User: How can a small protein grip a site where exposed strand and loop backbone, a few greasy side chains and charges of both signs lie close together? The target is an archaeal protein containing a type IV restriction endonuclease Mrr domain, and the design is a 63-residue minibinder.

Target: MSRGSLIELASKYFRQNGYTIEKDAVLEGISGLPRKFDMVIRKGKEQHSVWIKDWKRTVGVNIVINMDKASEDVGFPKPVMISDKFSGHAKAYANRRGITLLSKRQILRMLG

Starting binder: ERRDRRAVRRLKRRVRRVVRKGGRKAFRALYRIFAKEPNATVYRRNGKYIIFYNGKNYTVEIQ

Folding the sequences together gives this model.
């Protein structure tokens, strides 16, 4: 298994699924605030903002809510978050909002 | 390709019209307009509006 960073694993995964990737995107929000995303991925007419949390701790719901708000502010529905583990509350929120949470394990299994 | 350029030109004109009228609310208005467009989205980067159409980005020149 590759020892690449989570960003590199995510890149491989998205390209395998037909997305093009813009890394380190800074977009201007409707609020007037700059919003930074680790990636913007594009396929056909789809665009998704991506946050990548390359850390060991479990991602809580507040982090997912913050990504959701930042993504809505730039007009990008259905953001994606990638990390190692997500809390049950984070998963529940994401499910209600149509947000994709991908674990490192899921990505590694799919790259297989 | 020629159809795409014609479509994008139409969309650019629409963006320019809204921006010239809209002041601070232009981006929100454009986002709502483009939500109804099946093949295009709009966003802002580096102070400019960008149309994403059929896999390509087109920068809209306002002036």

Advisor: It has to cover the nonpolar patches while replacing the hydrogen bonds that polar groups lose as water is displaced. All structures and binding outcomes here are computed, and none is measured.

User: Binder R45, on the first strand, forms a salt bridge with target E22 and rests against L27. What does the mutation R45→E do?

Advisor: It gives a predicted loss, with no reliable bound arrangement. Glutamate probably repels target E22. The starting binder remains the baseline, the design to beat.

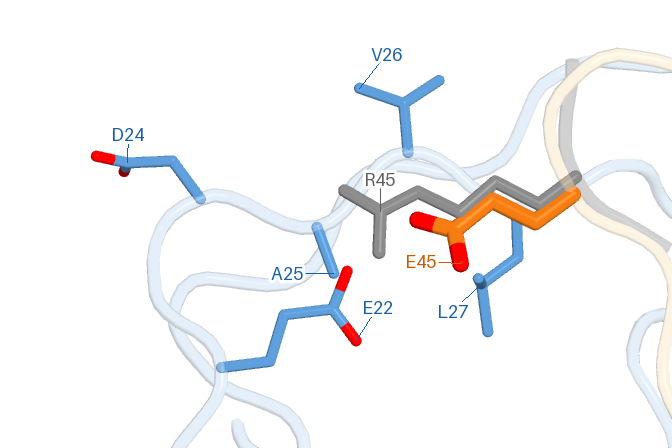
R45→E near target E22 and L27, with the old side chain gray, the new one orange and target residues blue. Here and below, any dashes link polar atoms that lie close in one sampled model; the text goes by what most predictions agree on, which may be fewer bonds.

User: And N46→K, at a loop position with no steady target contact?

Advisor: Predicted binding is essentially unchanged, so the baseline stays. The lysine only grazes target E28, perhaps too lightly to matter, and binder F52 loses contact with target G44.

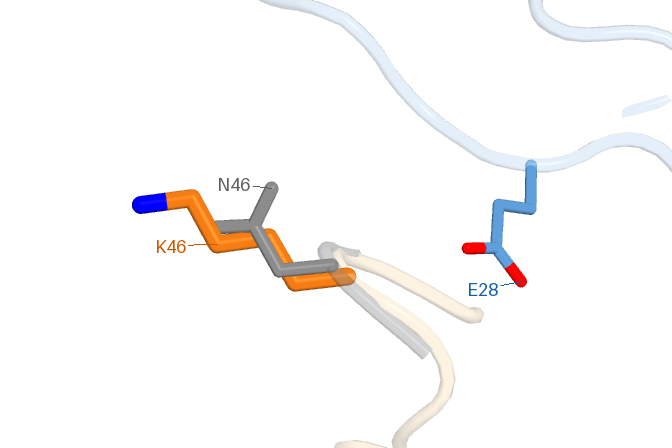
N46→K beside target E28.

User: What about Y31→D/A35→K/T41→S/V42→L? In the binder's second helix, Y31 touches target I30 and G75. On its first strand, T41 hydrogen-bonds to target Q47. Binder A35 and V42 lack steady partners.

Advisor: This mutant is predicted to stabilize the complex and becomes the baseline. Binder D31 still touches target I30, while K35 hydrogen-bonds to the backbone of target G75 and lies against P77. Binder S41 bonds to the backbone of target K45 and touches Q47, binder L42 makes a backbone hydrogen bond to target Q47, and binder Y43 now leans on target R42. The added hydrogen bonds may explain the gain, but no single mutation can take the credit.

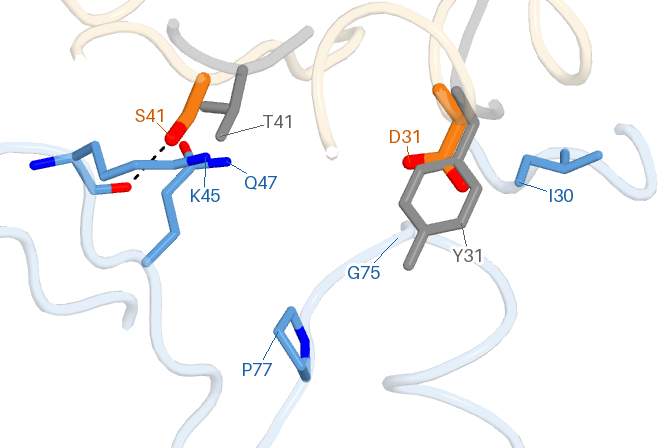
Y31→D/T41→S among target I30, K45, Q47, G75 and P77.

User: Binder F27, in the second helix, covers target G29 and I30. How does F27→N fare?

Advisor: The predicted loss is large, and the binder has no dependable placement. A small polar amide probably cannot replace a broad ring lying over glycine and isoleucine.

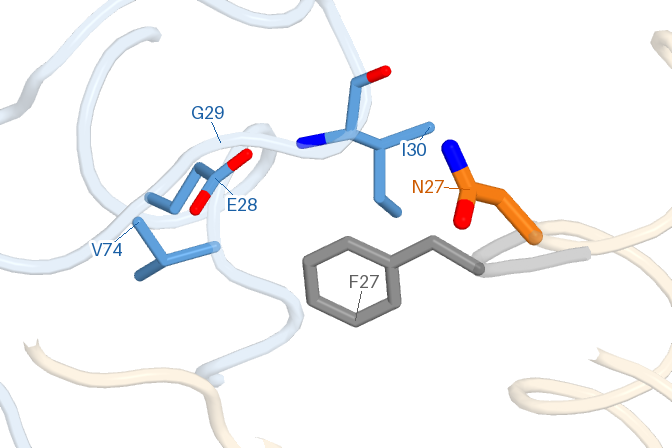
F27→N near target G29 and I30, overlaid on the baseline pose.

User: Consider R24→K/F34→E/K35→E/N57→S. Binder R24 has no steady contact, F34 and N57 graze target K45 and R42 respectively, and K35 engages target G75 and P77.

Advisor: Together they are predicted to destabilize the complex strongly, leaving its geometry uncertain. Glutamate cannot donate lysine's hydrogen bond to target G75, though the other mutations may contribute.

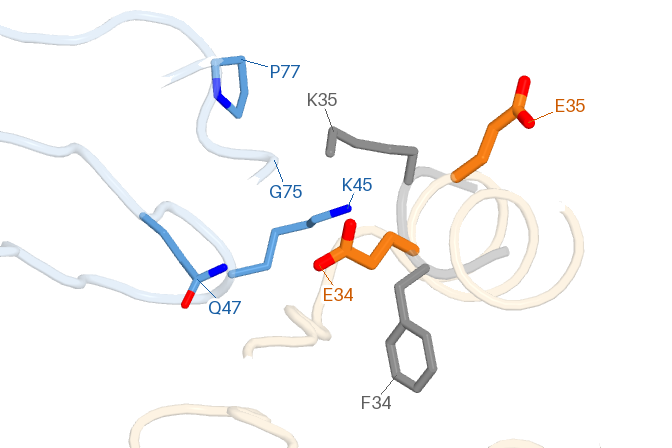
F34→E/K35→E near target K45, G75 and P77, overlaid on the baseline pose.

User: What of F34→N/Y43→H/R44→K/R45→M? Binder F34 brushes target K45, Y43 nestles among target L27, R42 and F76, and R44 and R45 pair with target E28 and E22.

Advisor: A large predicted loss follows, with no trustworthy contacts. Shrinking the ring and removing the charge facing target E22 could both weaken the first strand's hold.

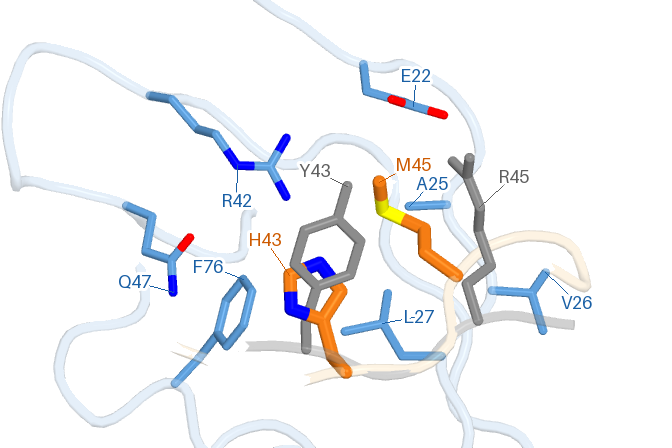
Y43→H/R45→M with target E22, L27, R42 and F76.

User: And F27→R/D31→R/K35→A/R45→K? Binder F27 and D31 share target I30, K35 bonds to target G75, and R45 pairs with target E22.

Advisor: This is predicted to destabilize the complex severely. No clear binding mode emerges. Placing arginines around nonpolar I30 and deleting the lysine's hydrogen bond are plausible causes, but they cannot be separated.

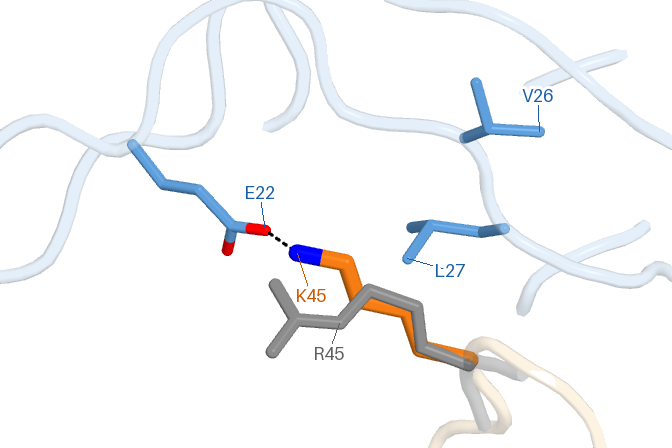
The R45→K part of this mutant, near target E22, V26 and L27.

User: How about K35→M/R44→E/R45→E/F52→T? The binder's basic residues here meet target G75, E28 and E22, while F52, on the second strand, covers target R42, G44 and K45.

Advisor: The result is a heavy predicted loss without a settled arrangement. Acids would now face both target glutamates, so repulsion is a likely contributor, alongside reduced packing from threonine.

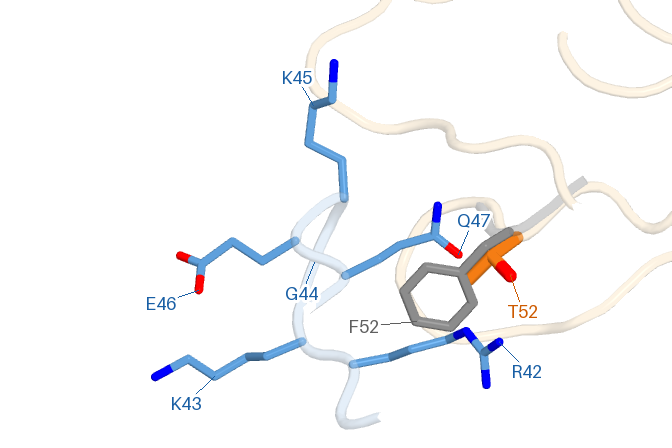
F52→T near target R42, G44 and K45, overlaid on the baseline pose.

User: What does R45→K do alone, where the arginine meets target E22 and L27?

Advisor: It brings a predicted gain and joins the baseline. Lysine keeps both the salt bridge and the packing, while binder F52 loses its contact with target K45. These contacts do not explain the improvement. This same mutation was part of a losing combination, which shows how little a group reveals about each member.

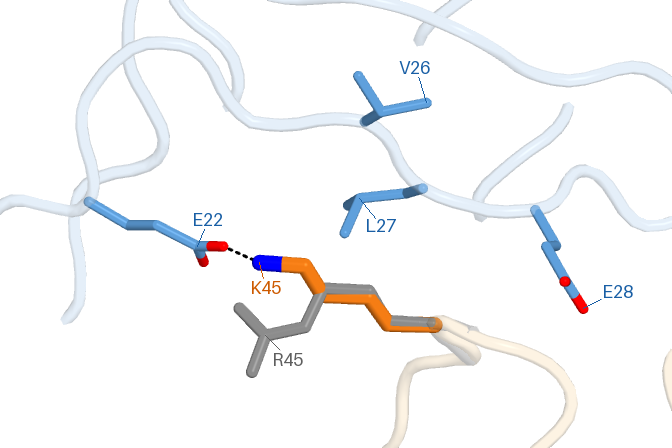
R45→K beside target E22 and L27.

User: Binder F52 now touches target R42 and G44. What happens with F52→L?

Advisor: Leucine is predicted to stabilize the complex and is carried forward. It contacts target R42, G44, K45 and Q47. Binder Y43 gains a hydrogen bond to target R42, and binder G55 pairs backbone to backbone with target G44, although binder F34 loses a backbone bond to target K45. The smaller, branched side chain may let the surfaces settle closer.

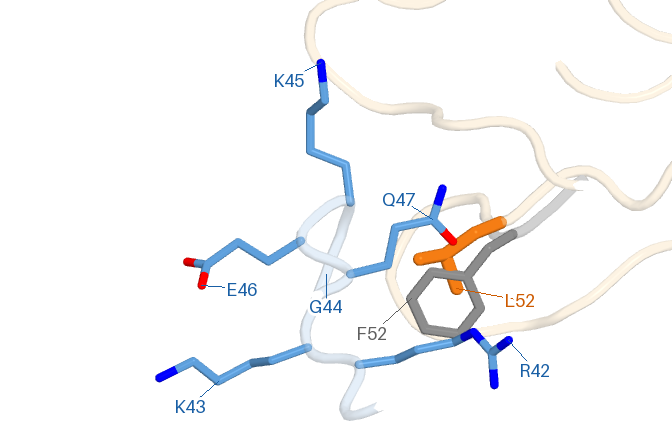
F52→L against target R42, G44, K45 and Q47.

User: Binder S41 bonds to the backbone of target K45 and touches Q47. What about S41→Y?

Advisor: That gives a large predicted loss, with no convincing placement. A bulky ring probably cannot fit where serine's hydroxyl approaches the target backbone.

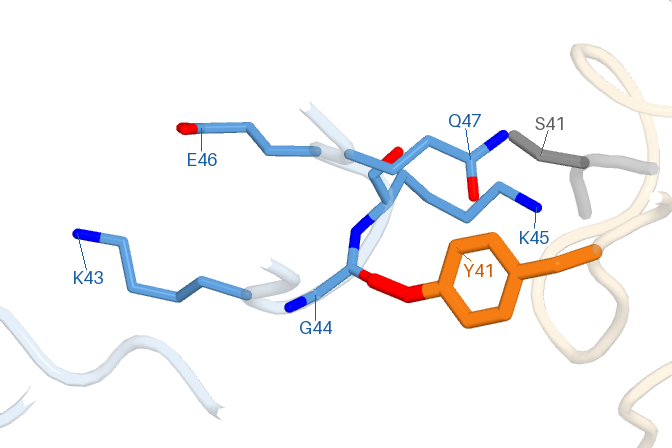
S41→Y beside target K45 and Q47.

User: Take F27→H/D31→E/F34→L/K45→G. Binder F27 and D31 touch target I30, F34 grazes target K45, and the binder's own K45 meets target E22 and L27.

Advisor: The combination is predicted to destabilize the complex greatly, and its contacts cannot be assigned. Glycine removes the salt-bridging side chain and histidine is more polar than phenylalanine, so either could be responsible.

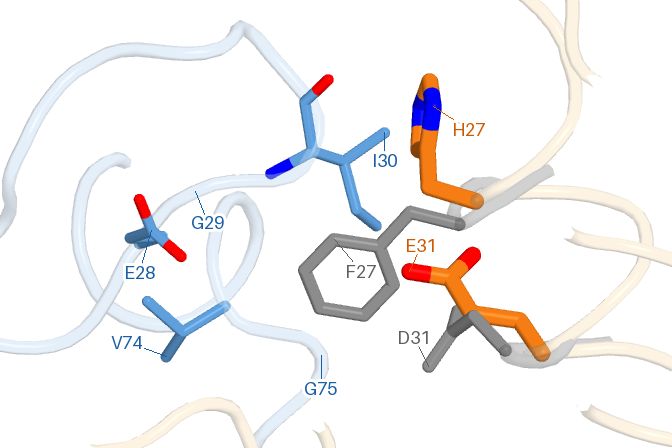
F27→H/D31→E near target G29 and I30, overlaid on the baseline pose.

User: Binder R44 holds target E28 through packing, a salt bridge and a hydrogen bond between backbones. How does R44→I do?

Advisor: It suffers a large predicted loss and finds no reliable position. Isoleucine could in principle keep the backbone bond, which suggests that arginine's charge or reach matters.

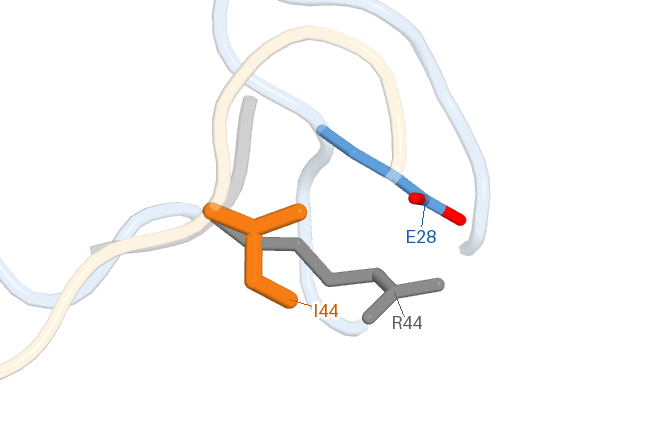
R44→I beside target E28.

User: And K45→R, restoring arginine where the binder's lysine meets target E22 and L27?

Advisor: The reversal is predicted to destabilize the complex sharply, with no well-defined binding mode. Arginine made both contacts when the binder had F52, so its effect may depend on position 52, but the contacts do not show why.

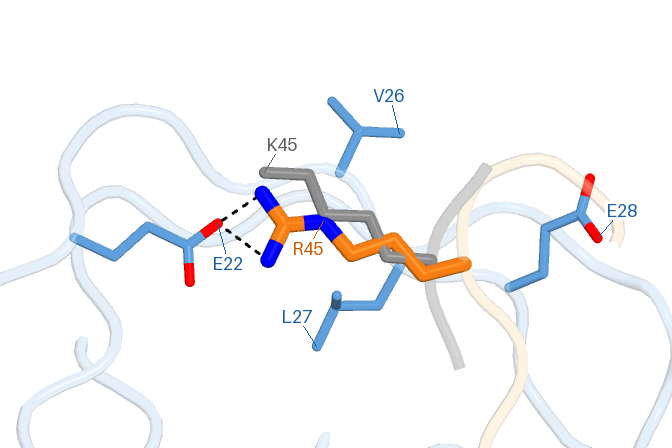
K45→R near target E22 and L27.

User: Binder Y43 sits among target L27, R42 and F76 and hydrogen-bonds to that arginine. What does Y43→E do?

Advisor: The predicted loss is large, and the placement becomes doubtful. Glutamate might pair with target R42, but it would leave L27 and F76 beside a charge instead of a ring.

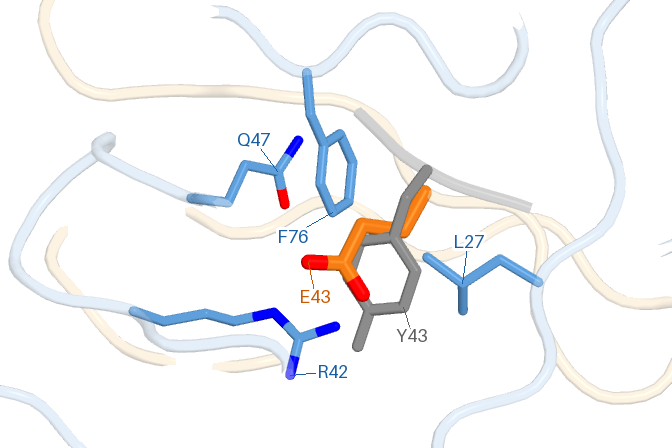
Y43→E near target L27, R42 and F76, overlaid on the baseline pose.

User: What about K45→E, at the binder lysine touching target E22 and L27?

Advisor: It is predicted to destabilize the complex strongly, leaving no credible arrangement. As with R45→E, like charges probably repel across the interface.

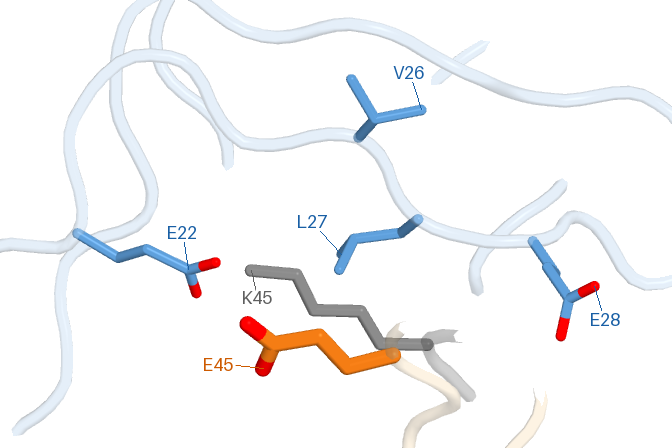
K45→E near target E22 and L27, overlaid on the baseline pose.

User: Consider D31→H/E37→Y/Y43→W/G47→R. Binder D31 touches target I30, and Y43 meets target L27, R42 and F76. Binder loop residues E37 and G47 make backbone hydrogen bonds to target K45 and E28 respectively.

Advisor: This mutant shows a steep predicted loss, with its interface unresolved. Tryptophan is larger and lacks tyrosine's hydroxyl, and replacing glycine may strain the loop, but neither effect is isolated.

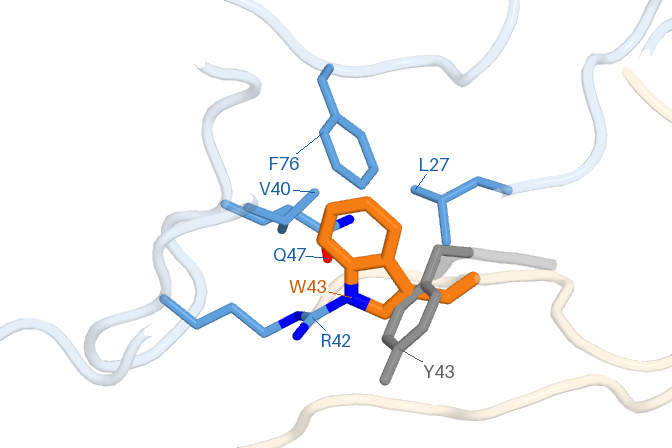
Y43→W near target L27, R42 and F76, overlaid on the baseline pose.

User: How does S41→T fare, where serine meets the backbone of target K45 and rests on Q47?

Advisor: One added methyl group brings a large predicted loss. Threonine keeps the hydrogen bond but leans on target K45 instead of Q47. Binder L42 loses its backbone bond to target Q47, and binder L52 leaves target G44. The branch probably nudges the strand out of position.

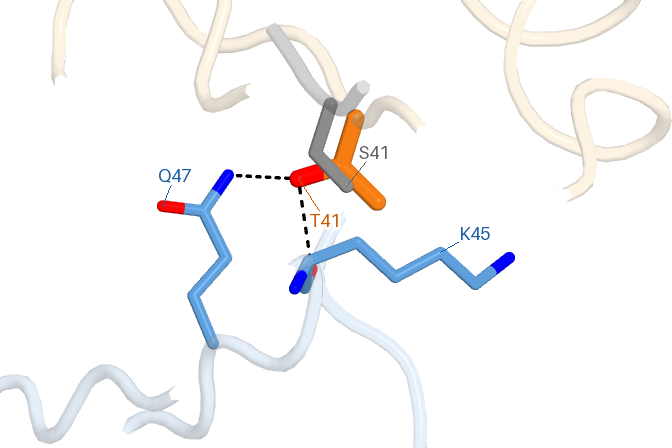
S41→T with target K45 and Q47.

User: And R28→N/E37→K/R44→Y/G47→A? Binder R28 lies against target I30, E37 bonds to target K45, and R44 and G47 both engage target E28.

Advisor: These are predicted to destabilize the complex severely, with no secure placement. Losing the salt bridge to target E28 would fit the R44→I result, though the other mutations may add to it.

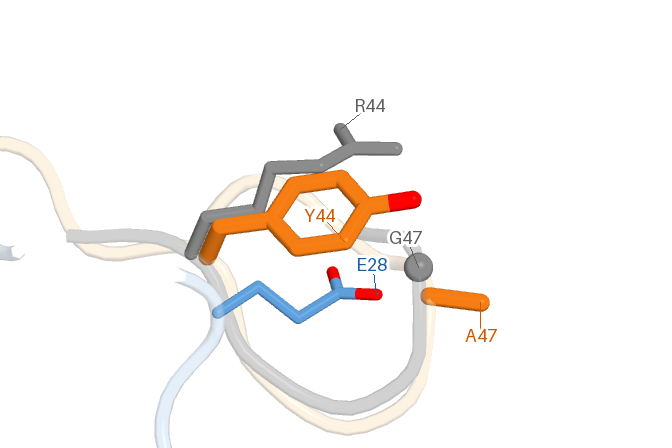
R44→Y/G47→A near target E28, overlaid on the baseline pose.

User: Which design comes out best overall?

Advisor: The one carrying Y31→D/A35→K/T41→S/V42→L/R45→K/F52→L. It shows a large predicted gain over the start, and its interface is modelled with confidence.

Final binder: ERRDRRAVRRLKRRVRRVVRKGGRKAFRALDRIFKKEPNASLYRKNGKYIILYNGKNYTVEIQ

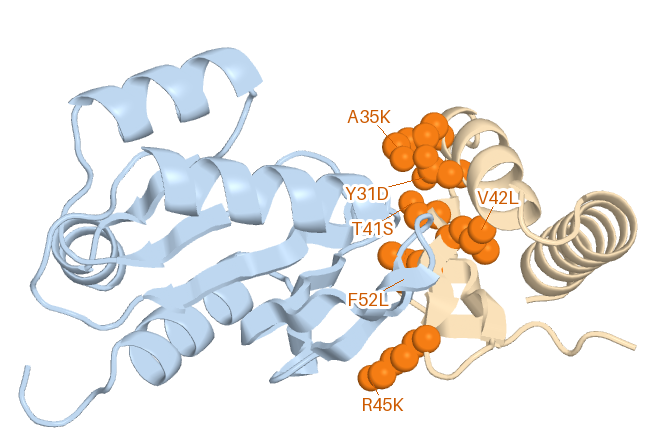
The final complex, with the target pale blue, the binder pale orange and side chains that differ from the start as orange spheres.

User: So what does this target want from a binder?

Advisor: The predictions favor a first strand that combines backbone hydrogen bonds with closely matched side chains. That means a small serine at binder position 41, tyrosine at 43 against target L27, R42 and F76, arginine at 44 for target E28, and lysine at 45 for target E22. They also favor phenylalanine at 27 over target G29 and I30, and leucine at 52 against the target's turn around G44. Binder D31, K35 and L42 contribute contacts, though their predicted benefit appears only as part of a group.

The predictions argue against acids at binder positions 43 and 45, a small polar residue at 27, extra bulk at 41 and loss of the positive charge at 44. Even conservative swaps need care: with L52 in place, threonine at 41 and arginine at 45 each bring a large predicted loss.